Q: The target is the cytochrome c oxidase copper chaperone of Dendrobium catenatum, possibly one domain of it: MPGTPAISQTALTTEPDSNPKPKKNICCACPETRKLRDECIIEHGESACTKWIEAHKQCLRAEGFNVL

The starting binder is a nanobody: QVQLQESGGGLVQAGGSLRLSCAASGTTDIILDMGWYRQAPGKEREFVAAILLGGITVYADSVKGRFTISRDNAKNTVYLQMNSLKPEDTAVYYCAVGTSGSRYGYDFDYWGQGTQVTVSS

Predicted structure:
């Protein structure tokens, strides 16, 4: 019974490289924070929505986009 | 249907500047995220810069510090100011937008037809 030779060393995945590429283009990544940003800005204006704008920036950075 | 009209491409010597524009029309949707991509012959299309709703800007490393993206929301127009141009910047530049009615699958729903930028050495 081959248990599993699977070694549970951490991170085993072998995508040879990468920083996982964002599979979606920037328009489309992080859909949850994008929707929150969109809904807030459309309803209340940009200046009232700094929290959601920052949340989206952080999610995009986590996805590998070089957000300023 | 969203219509995108790019302009401002052309021929320029290395070290020069060009300003690209892309105006979006033909929709009552709100224009949310806008970006620029480019494709040189024999290469895959690559990201250049984007300006997202909320003023979020993103640049490819190869253009950071030389290119500036901006937008005019009253005109639904995105601009790309390209300074210190190099022959490696030669490509067809494409505008892309997402709107409040877009499907937001994996890519922008709306793309322009492209404008040629040629930088001679």

Where does it sit?

A: Against the target's helices and the loops flanking them. Every structure here, and every gain, loss or tie, is computed rather than measured. Numbering is sequential along each chain, with no antibody scheme. All mutations are in the binder, and each design is compared with the reference, the best so far.

Q: Binder Leu53, in CDR2, rests against target Arg37, Asp38 and Ile41; Gly105, in CDR3, grazes target Lys24 and Cys28. Judge p.Leu53Tyr+p.Gly105Ala: does binding drop?

A: Yes, predicted binding drops sharply. No reliable pose emerges, so contacts cannot explain the loss.

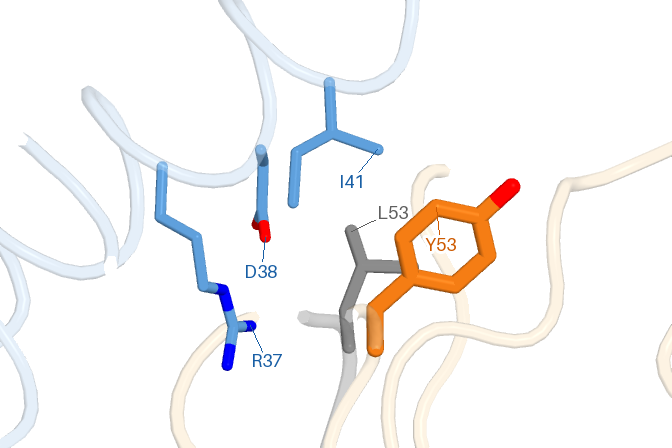
Mutation p.Leu53Tyr is overlaid on the earlier pose, with the old side chain gray, the new orange, and target Arg37, Asp38 and Ile41 blue. In every panel, a dashed line is a polar contact in that particular model; the text follows the consensus of the predictions, so the two can differ.

Q: In CDR2, Leu52 contacts target Ile26, and Gly54 brushes target Ile41, Glu46 and Ile53. Does p.Leu52Val+p.Gly54Ser bind more tightly or more loosely?

A: Far more loosely, by prediction, and its placement is uncertain. Valine may fall short of target Ile26, or serine may crowd the helices.

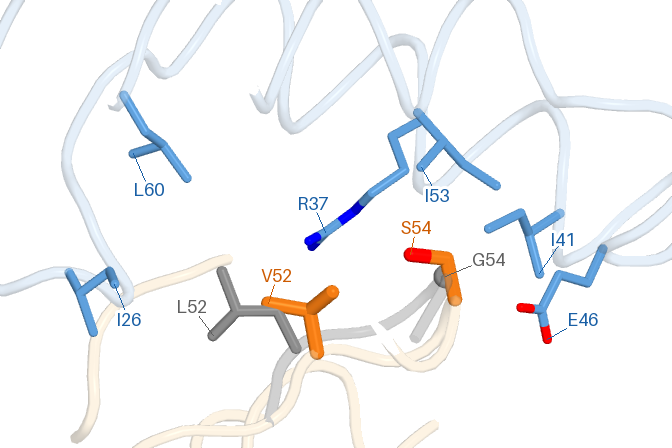
Mutations p.Leu52Val+p.Gly54Ser are overlaid on the earlier pose near target Ile26, Ile41, Glu46 and Ile53.

Q: Binder Gly55 skims target Glu46, while Tyr104 lies against target Cys27, Cys28 and Arg34. What is the expected outcome of p.Gly55Asp+p.Tyr104Glu?

A: Binding is likely impaired. The aspartate puts a negative charge beside target Glu46, and the glutamate only grazes target Pro31 and Arg34. Repulsion is a plausible cause, though neither mutation is isolated.

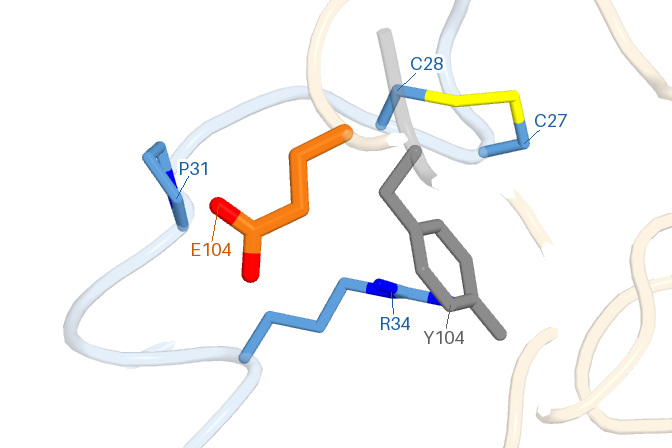
Mutation p.Tyr104Glu appears with target Cys27, Cys28, Pro31 and Arg34.

Q: Asp107, in CDR3, lies against target Asn25 and hydrogen-bonds to it. Would p.Asp107Ala be a stronger or weaker candidate?

A: Much weaker, the prediction suggests. The pose shifts, and alanine makes a backbone hydrogen bond with target Cys27, but binder Tyr37 loses target Asn25 and binder Leu52 loses target Ile26. The aspartate probably helps hold this target loop in register.

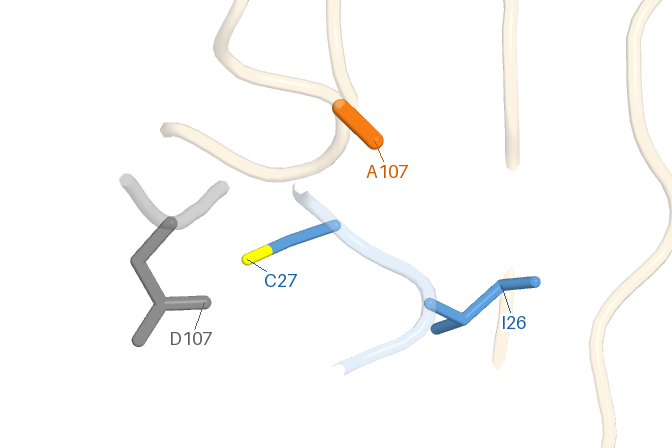
Mutation p.Asp107Ala appears by target Ile26 and Cys27, with the old binder overlaid on the new pose.

Q: Also in CDR3, Gly98 has no steady contact, and Phe108 covers target Asn25, Ile26 and Cys27. Which way does p.Gly98Arg+p.Phe108Tyr move binding?

A: Neither way appreciably, as computed, so the reference stays. Arginine forms a salt bridge with target Asp38 but approaches the target's positive Arg34 and Arg37, while tyrosine loses target Ile26. Gains and costs may cancel.

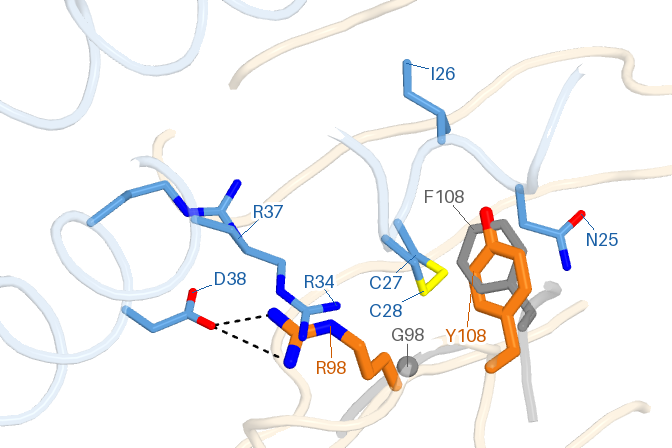
Mutations p.Gly98Arg+p.Phe108Tyr appear with target Asn25, Ile26, Cys27, Arg34, Arg37 and Asp38.

Q: Binder Leu53 and Gly54 both reach target Ile41, the glycine only faintly. Judge p.Leu53His+p.Gly54Ile: does binding drop?

A: Yes, modelled binding falls steeply, leaving no dependable pose. Histidine is more polar than leucine, and isoleucine needs far more room than glycine; either could matter.

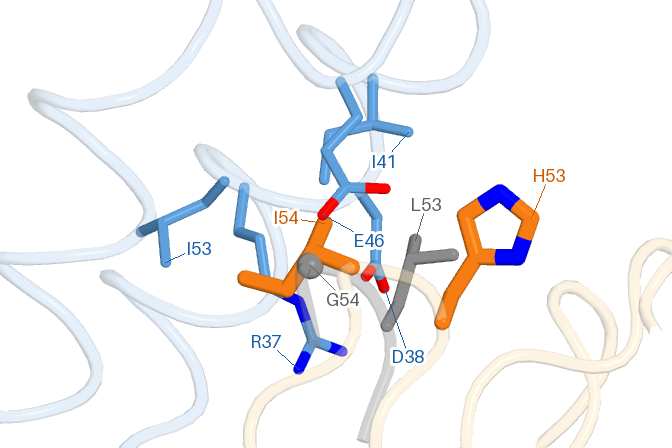
Mutations p.Leu53His+p.Gly54Ile are overlaid on the earlier pose near target Arg37, Asp38, Ile41, Glu46 and Ile53.

Q: Ile30, in CDR1, contacts target Ile42; Val58, in CDR2, contacts target Ile26, Asn66 and Val67. Is p.Ile30Arg+p.Val58Ala tighter or looser than the reference?

A: Tighter, by prediction, and both mutations carry forward. Arginine merely brushes target Ile41 and Ile42, and alanine keeps target Val67. Binder Ala50 now meets target Ile26, while target Asn66 gains a backbone hydrogen bond with binder Tyr59 and contact with binder Lys64. The smaller side chain at 58 may let the chains settle closer, but the credit cannot be divided.

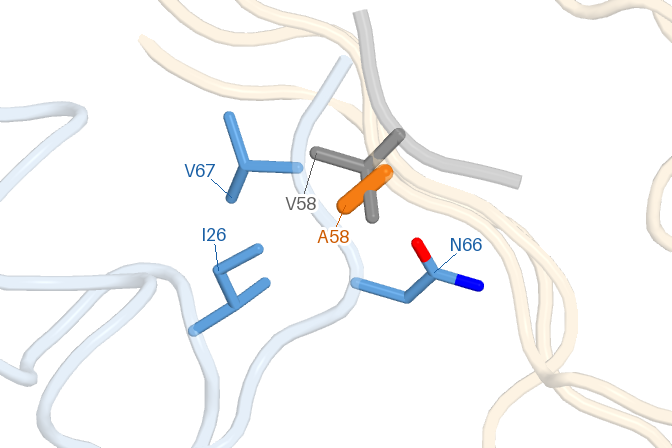
Mutation p.Val58Ala appears with target Ile26, Asn66 and Val67.

Q: Binder Leu53 lies across target Arg37, Asp38 and Ile41, its backbone hydrogen-bonded to that arginine. Is p.Leu53Val alone a stronger or weaker candidate?

A: Far weaker in the model. The pose moves, and valine meets target Arg37, Ile41, Glu46 and Ile53 without that hydrogen bond. Binder Ile56 also leaves target Ile53 and His56. A shorter side chain, branched near the backbone, apparently seats CDR2 differently.

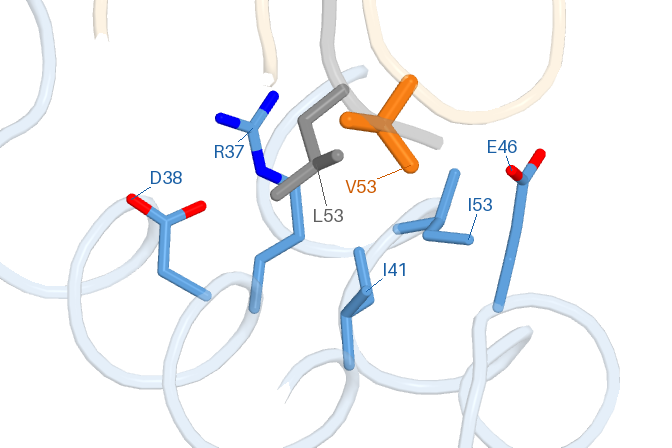
Mutation p.Leu53Val appears with target Arg37, Asp38, Ile41, Glu46 and Ile53.

Q: Take that same leucine, with binder Gly55 lightly touching target Glu46. In which direction does p.Leu53Phe+p.Gly55Ser move binding?

A: Upward: predicted binding improves, and this becomes the reference. Phenylalanine keeps leucine's contacts and adds target Ile42, while serine hydrogen-bonds to target Glu46. Broader hydrophobic cover and a neutral donor facing the acid could both help, although binder Lys64 loses target Asn66.

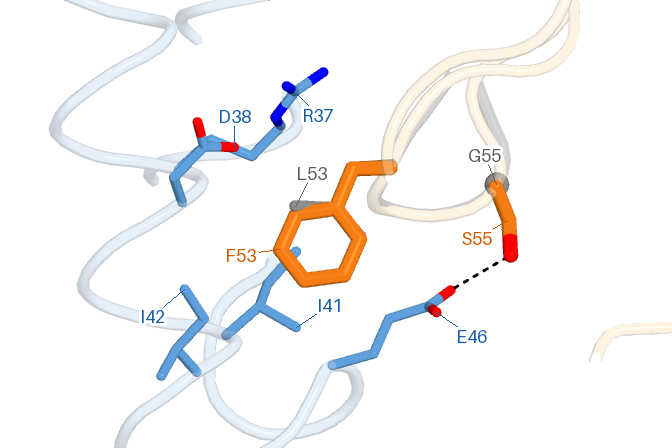
Mutations p.Leu53Phe+p.Gly55Ser appear with target Arg37, Asp38, Ile41, Ile42 and Glu46.

Q: Binder Phe53 now covers that helical patch, and Asp107 still bonds to target Asn25. Judge p.Phe53Pro+p.Asp107Trp: does binding drop?

A: Yes, a large drop is predicted. In a shifted pose, tryptophan reaches target Ile26, Cys27, Arg34 and His56, but proline loses target Asp38, Ile42 and the bond to Arg37. Binder Ser55 loses its bond too. The new contacts seemingly cannot repay the disruption of CDR2.

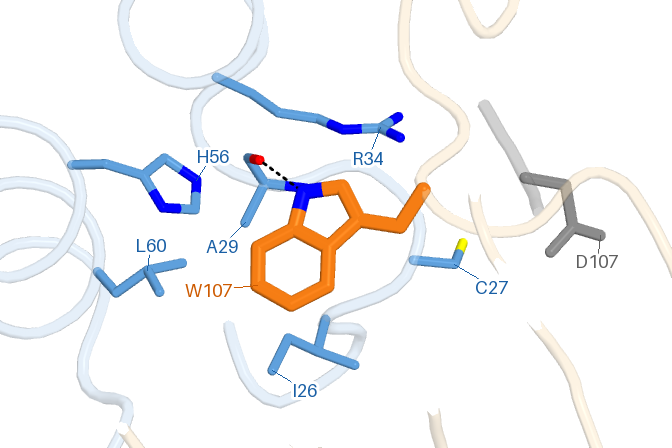
Mutation p.Asp107Trp appears by target Ile26, Cys27, Arg34 and His56, with the old binder overlaid on the new pose.

Q: In CDR2, Ile56 nestles against target Ile53, His56 and Lys57, and Thr57 pairs backbones with target Leu68. Does p.Ile56Trp+p.Thr57Leu bind more tightly or more loosely?

A: Much more loosely, as modelled, with no trustworthy pose. Tryptophan may be too bulky against this helix, but that is conjecture.

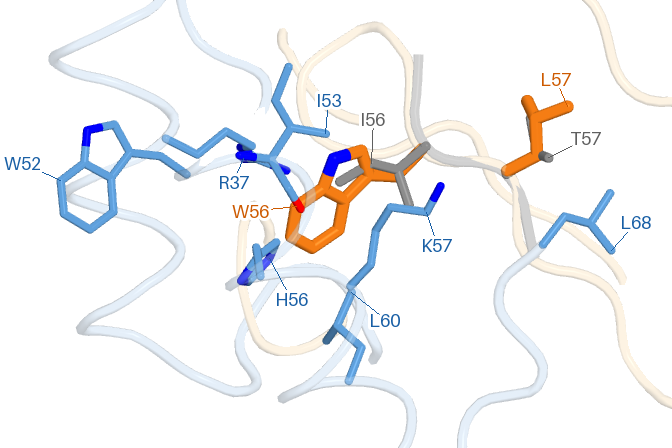
Mutations p.Ile56Trp+p.Thr57Leu are overlaid on the earlier pose near target Ile53, His56, Lys57 and Leu68.

Q: Binder Leu52 leans on target Ile26, and Gly54 skims target Ile41, Glu46 and Ile53. What is expected of p.Leu52Thr+p.Gly54Asp?

A: Binding is likely severely impaired, and the pose is unresolved. Threonine offers less hydrophobic surface, and aspartate could crowd the site or repel target Glu46.

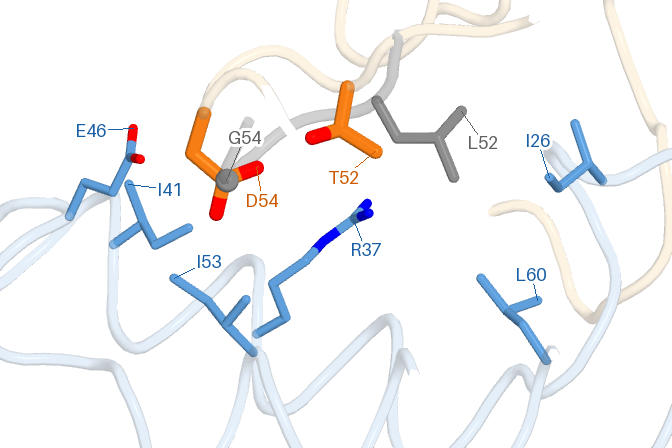
Mutations p.Leu52Thr+p.Gly54Asp are overlaid on the earlier pose near target Ile26, Ile41, Glu46 and Ile53.

Q: With binder Leu52 on target Ile26 and Gly105 grazing target Lys24 and Cys28, would p.Leu52Tyr+p.Gly105Gln be stronger or weaker?

A: Far weaker, the prediction suggests. Both residues grow and may not fit, but no reliable pose shows whether they clash.

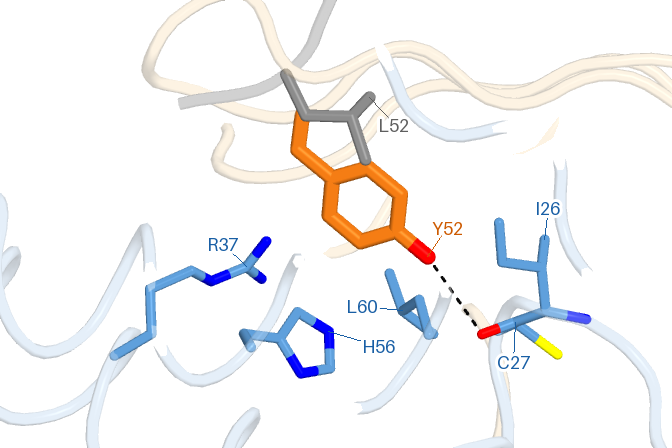
Mutation p.Leu52Tyr appears with target Ile26, Cys27, Arg37, His56 and Leu60.

Q: Binder Ala58 touches target Val67; Tyr106, in CDR3, lies along target Lys24 and pairs backbones with target Asn25. Which way does p.Ala58Gln+p.Tyr106Gln move binding?

A: Downward: computed binding deteriorates. Binder Gln58 adds target Ile26 and Phe65, but Gln106 only skims the loop, without the backbone bond, and binder Asp61 loses its bond to target Asn66. The ring against the lysine's long side chain may have steadied the backbone pairing.

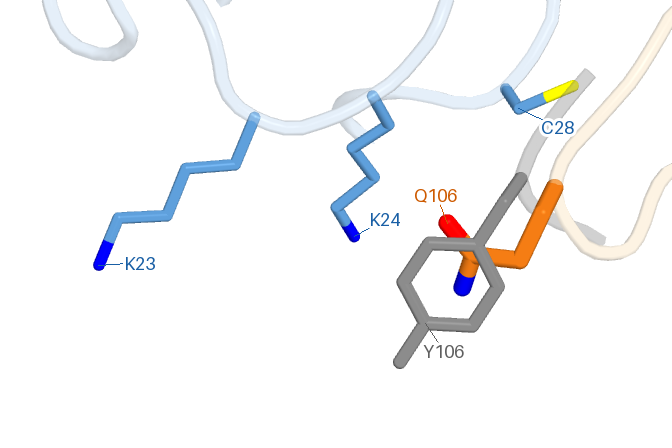
Mutation p.Tyr106Gln appears with target Lys23, Lys24 and Cys28.

Q: In this reference, binder Tyr104 only brushes target Arg34, as Gly105 does target Lys24 and Cys28. Judge p.Tyr104Phe+p.Gly105Ile: does binding drop?

A: Yes, predicted binding drops heavily. Both new residues make only glancing contacts, and binder Asp33 loses its salt bridge to target Arg34. That hardly explains so large a loss; perhaps CDR3 needs glycine's backbone freedom.

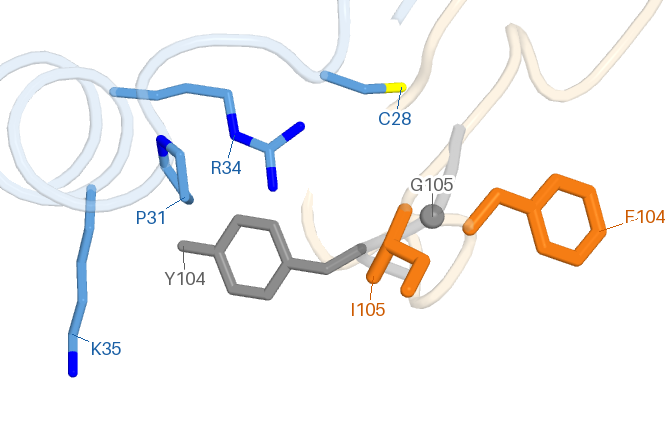
Mutations p.Tyr104Phe+p.Gly105Ile appear with target Cys28, Pro31, Arg34 and Lys35.

Q: Binder Tyr59 contacts target Leu68 and pairs backbones with target Asn66, while Tyr104 grazes target Arg34. Is p.Tyr59Phe+p.Tyr104Asn tighter or looser?

A: Neither; it is predicted to bind about as well, and is not kept. Phenylalanine preserves both interactions, and asparagine brushes target Cys28. The hydroxyl at 59 and ring at 104 seem dispensable, which casts suspicion on p.Gly105Ile in the previous design.

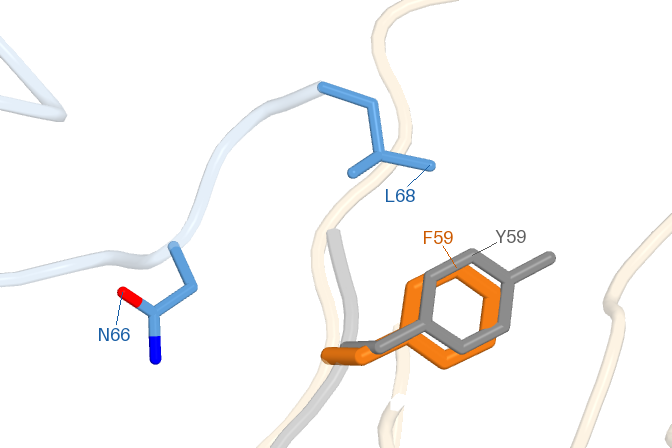
Mutation p.Tyr59Phe appears with target Asn66 and Leu68.

Q: Asp33, in CDR1, forms salt bridges with target Arg34 and Arg37, and binder Leu52 meets target Ile26. What is expected of p.Asp33Asn+p.Leu52Gly?

A: Binding is likely greatly impaired, with no credible pose. A charge and a hydrophobic side chain vanish together, so either loss could be responsible.

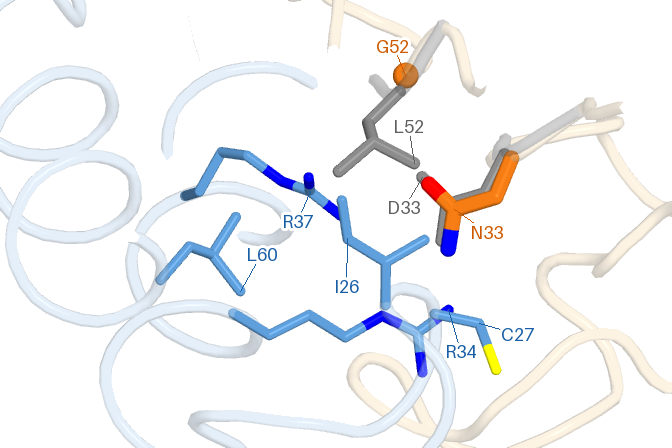
Mutations p.Asp33Asn+p.Leu52Gly are overlaid on the earlier pose near target Ile26, Arg34 and Arg37.

Q: Binder Asp107 bonds to target Asn25, and Phe108 covers target Asn25, Ile26 and Cys27. Would p.Asp107Tyr+p.Phe108Tyr be stronger or weaker?

A: Weaker, by prediction. The tyrosines only skim the target's cysteines, and binder Tyr106 loses target Lys24 and Asn25. This again suggests that the aspartate helps align the loops, though both mutations may contribute.

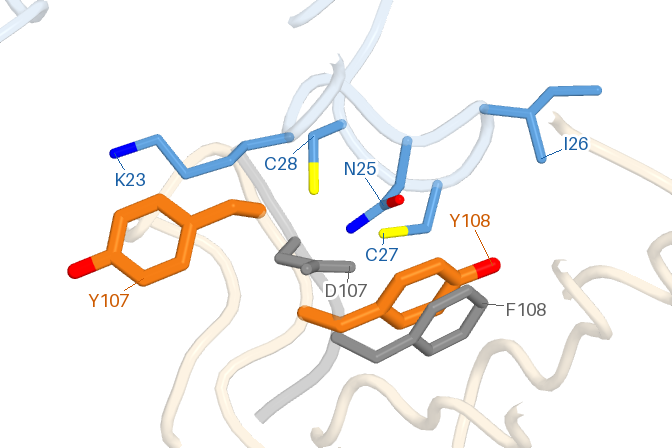
Mutations p.Asp107Tyr+p.Phe108Tyr appear with target Asn25, Ile26, Cys27 and Cys28.

Q: Binder Asp33 pairs its charge with target Arg34 and Arg37. In which direction does p.Asp33Glu move binding?

A: Upward: modelled binding improves, and the mutation is kept. Glutamate retains the bridge to target Arg37, gives up Arg34 and reaches Cys27. Binder Ile56 gains target Val67, while binder Tyr37 sits less closely against target Asn25. The extra length probably places the same charge more comfortably.

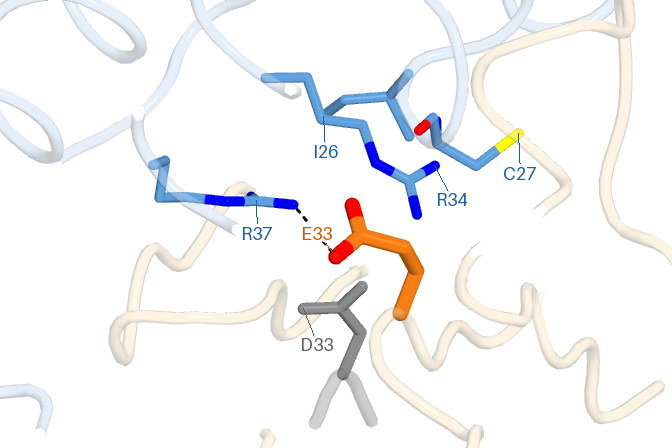
Mutation p.Asp33Glu appears with target Ile26, Cys27, Arg34 and Arg37.

Q: Which design is best overall?

A: The one carrying p.Ile30Arg+p.Asp33Glu+p.Leu53Phe+p.Gly55Ser+p.Val58Ala, predicted to bind far better than the start, with a confidently modelled interface: QVQLQESGGGLVQAGGSLRLSCAASGTTDRILEMGWYRQAPGKEREFVAAILFGSITAYADSVKGRFTISRDNAKNTVYLQMNSLKPEDTAVYYCAVGTSGSRYGYDFDYWGQGTQVTVSS

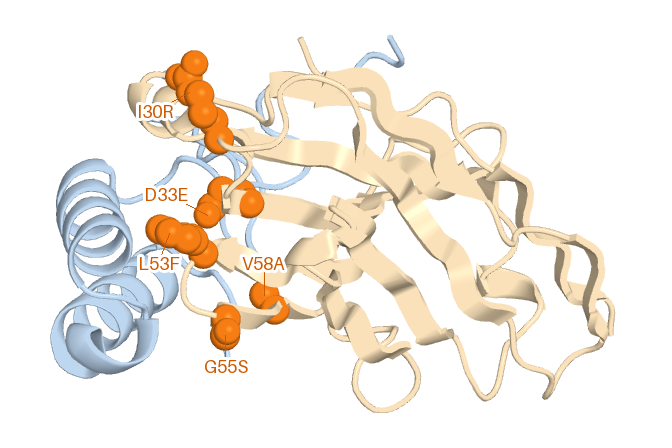
The final complex shows the target pale blue, the binder pale orange, and side chains differing from the start as orange spheres.

Q: What does this target want from a binder?

A: Along its helices, the predictions favor binder Glu33 facing target Arg37, Phe53 covering target Ile41 and Ile42, and a small neutral donor, Ser55, beside target Glu46; those last two are supported only as a pair. They favor medium aliphatic side chains at binder 52 and 56, and a small one at 58, seen only alongside binder Arg30. Binder Thr57 pairs backbones with the target's tail.

Along the target loop from Lys24 to Cys27, they favor binder Asp107 between the aromatic Tyr106 and Phe108. Binder 104 looks more tolerant, and 59 appears not to need its hydroxyl.

They disfavor valine at binder 53 and alanine at 107 most directly. On the evidence of paired mutations, they also argue against putting an acid beside target Glu46, or replacing binder Leu52, Gly54 or Gly105.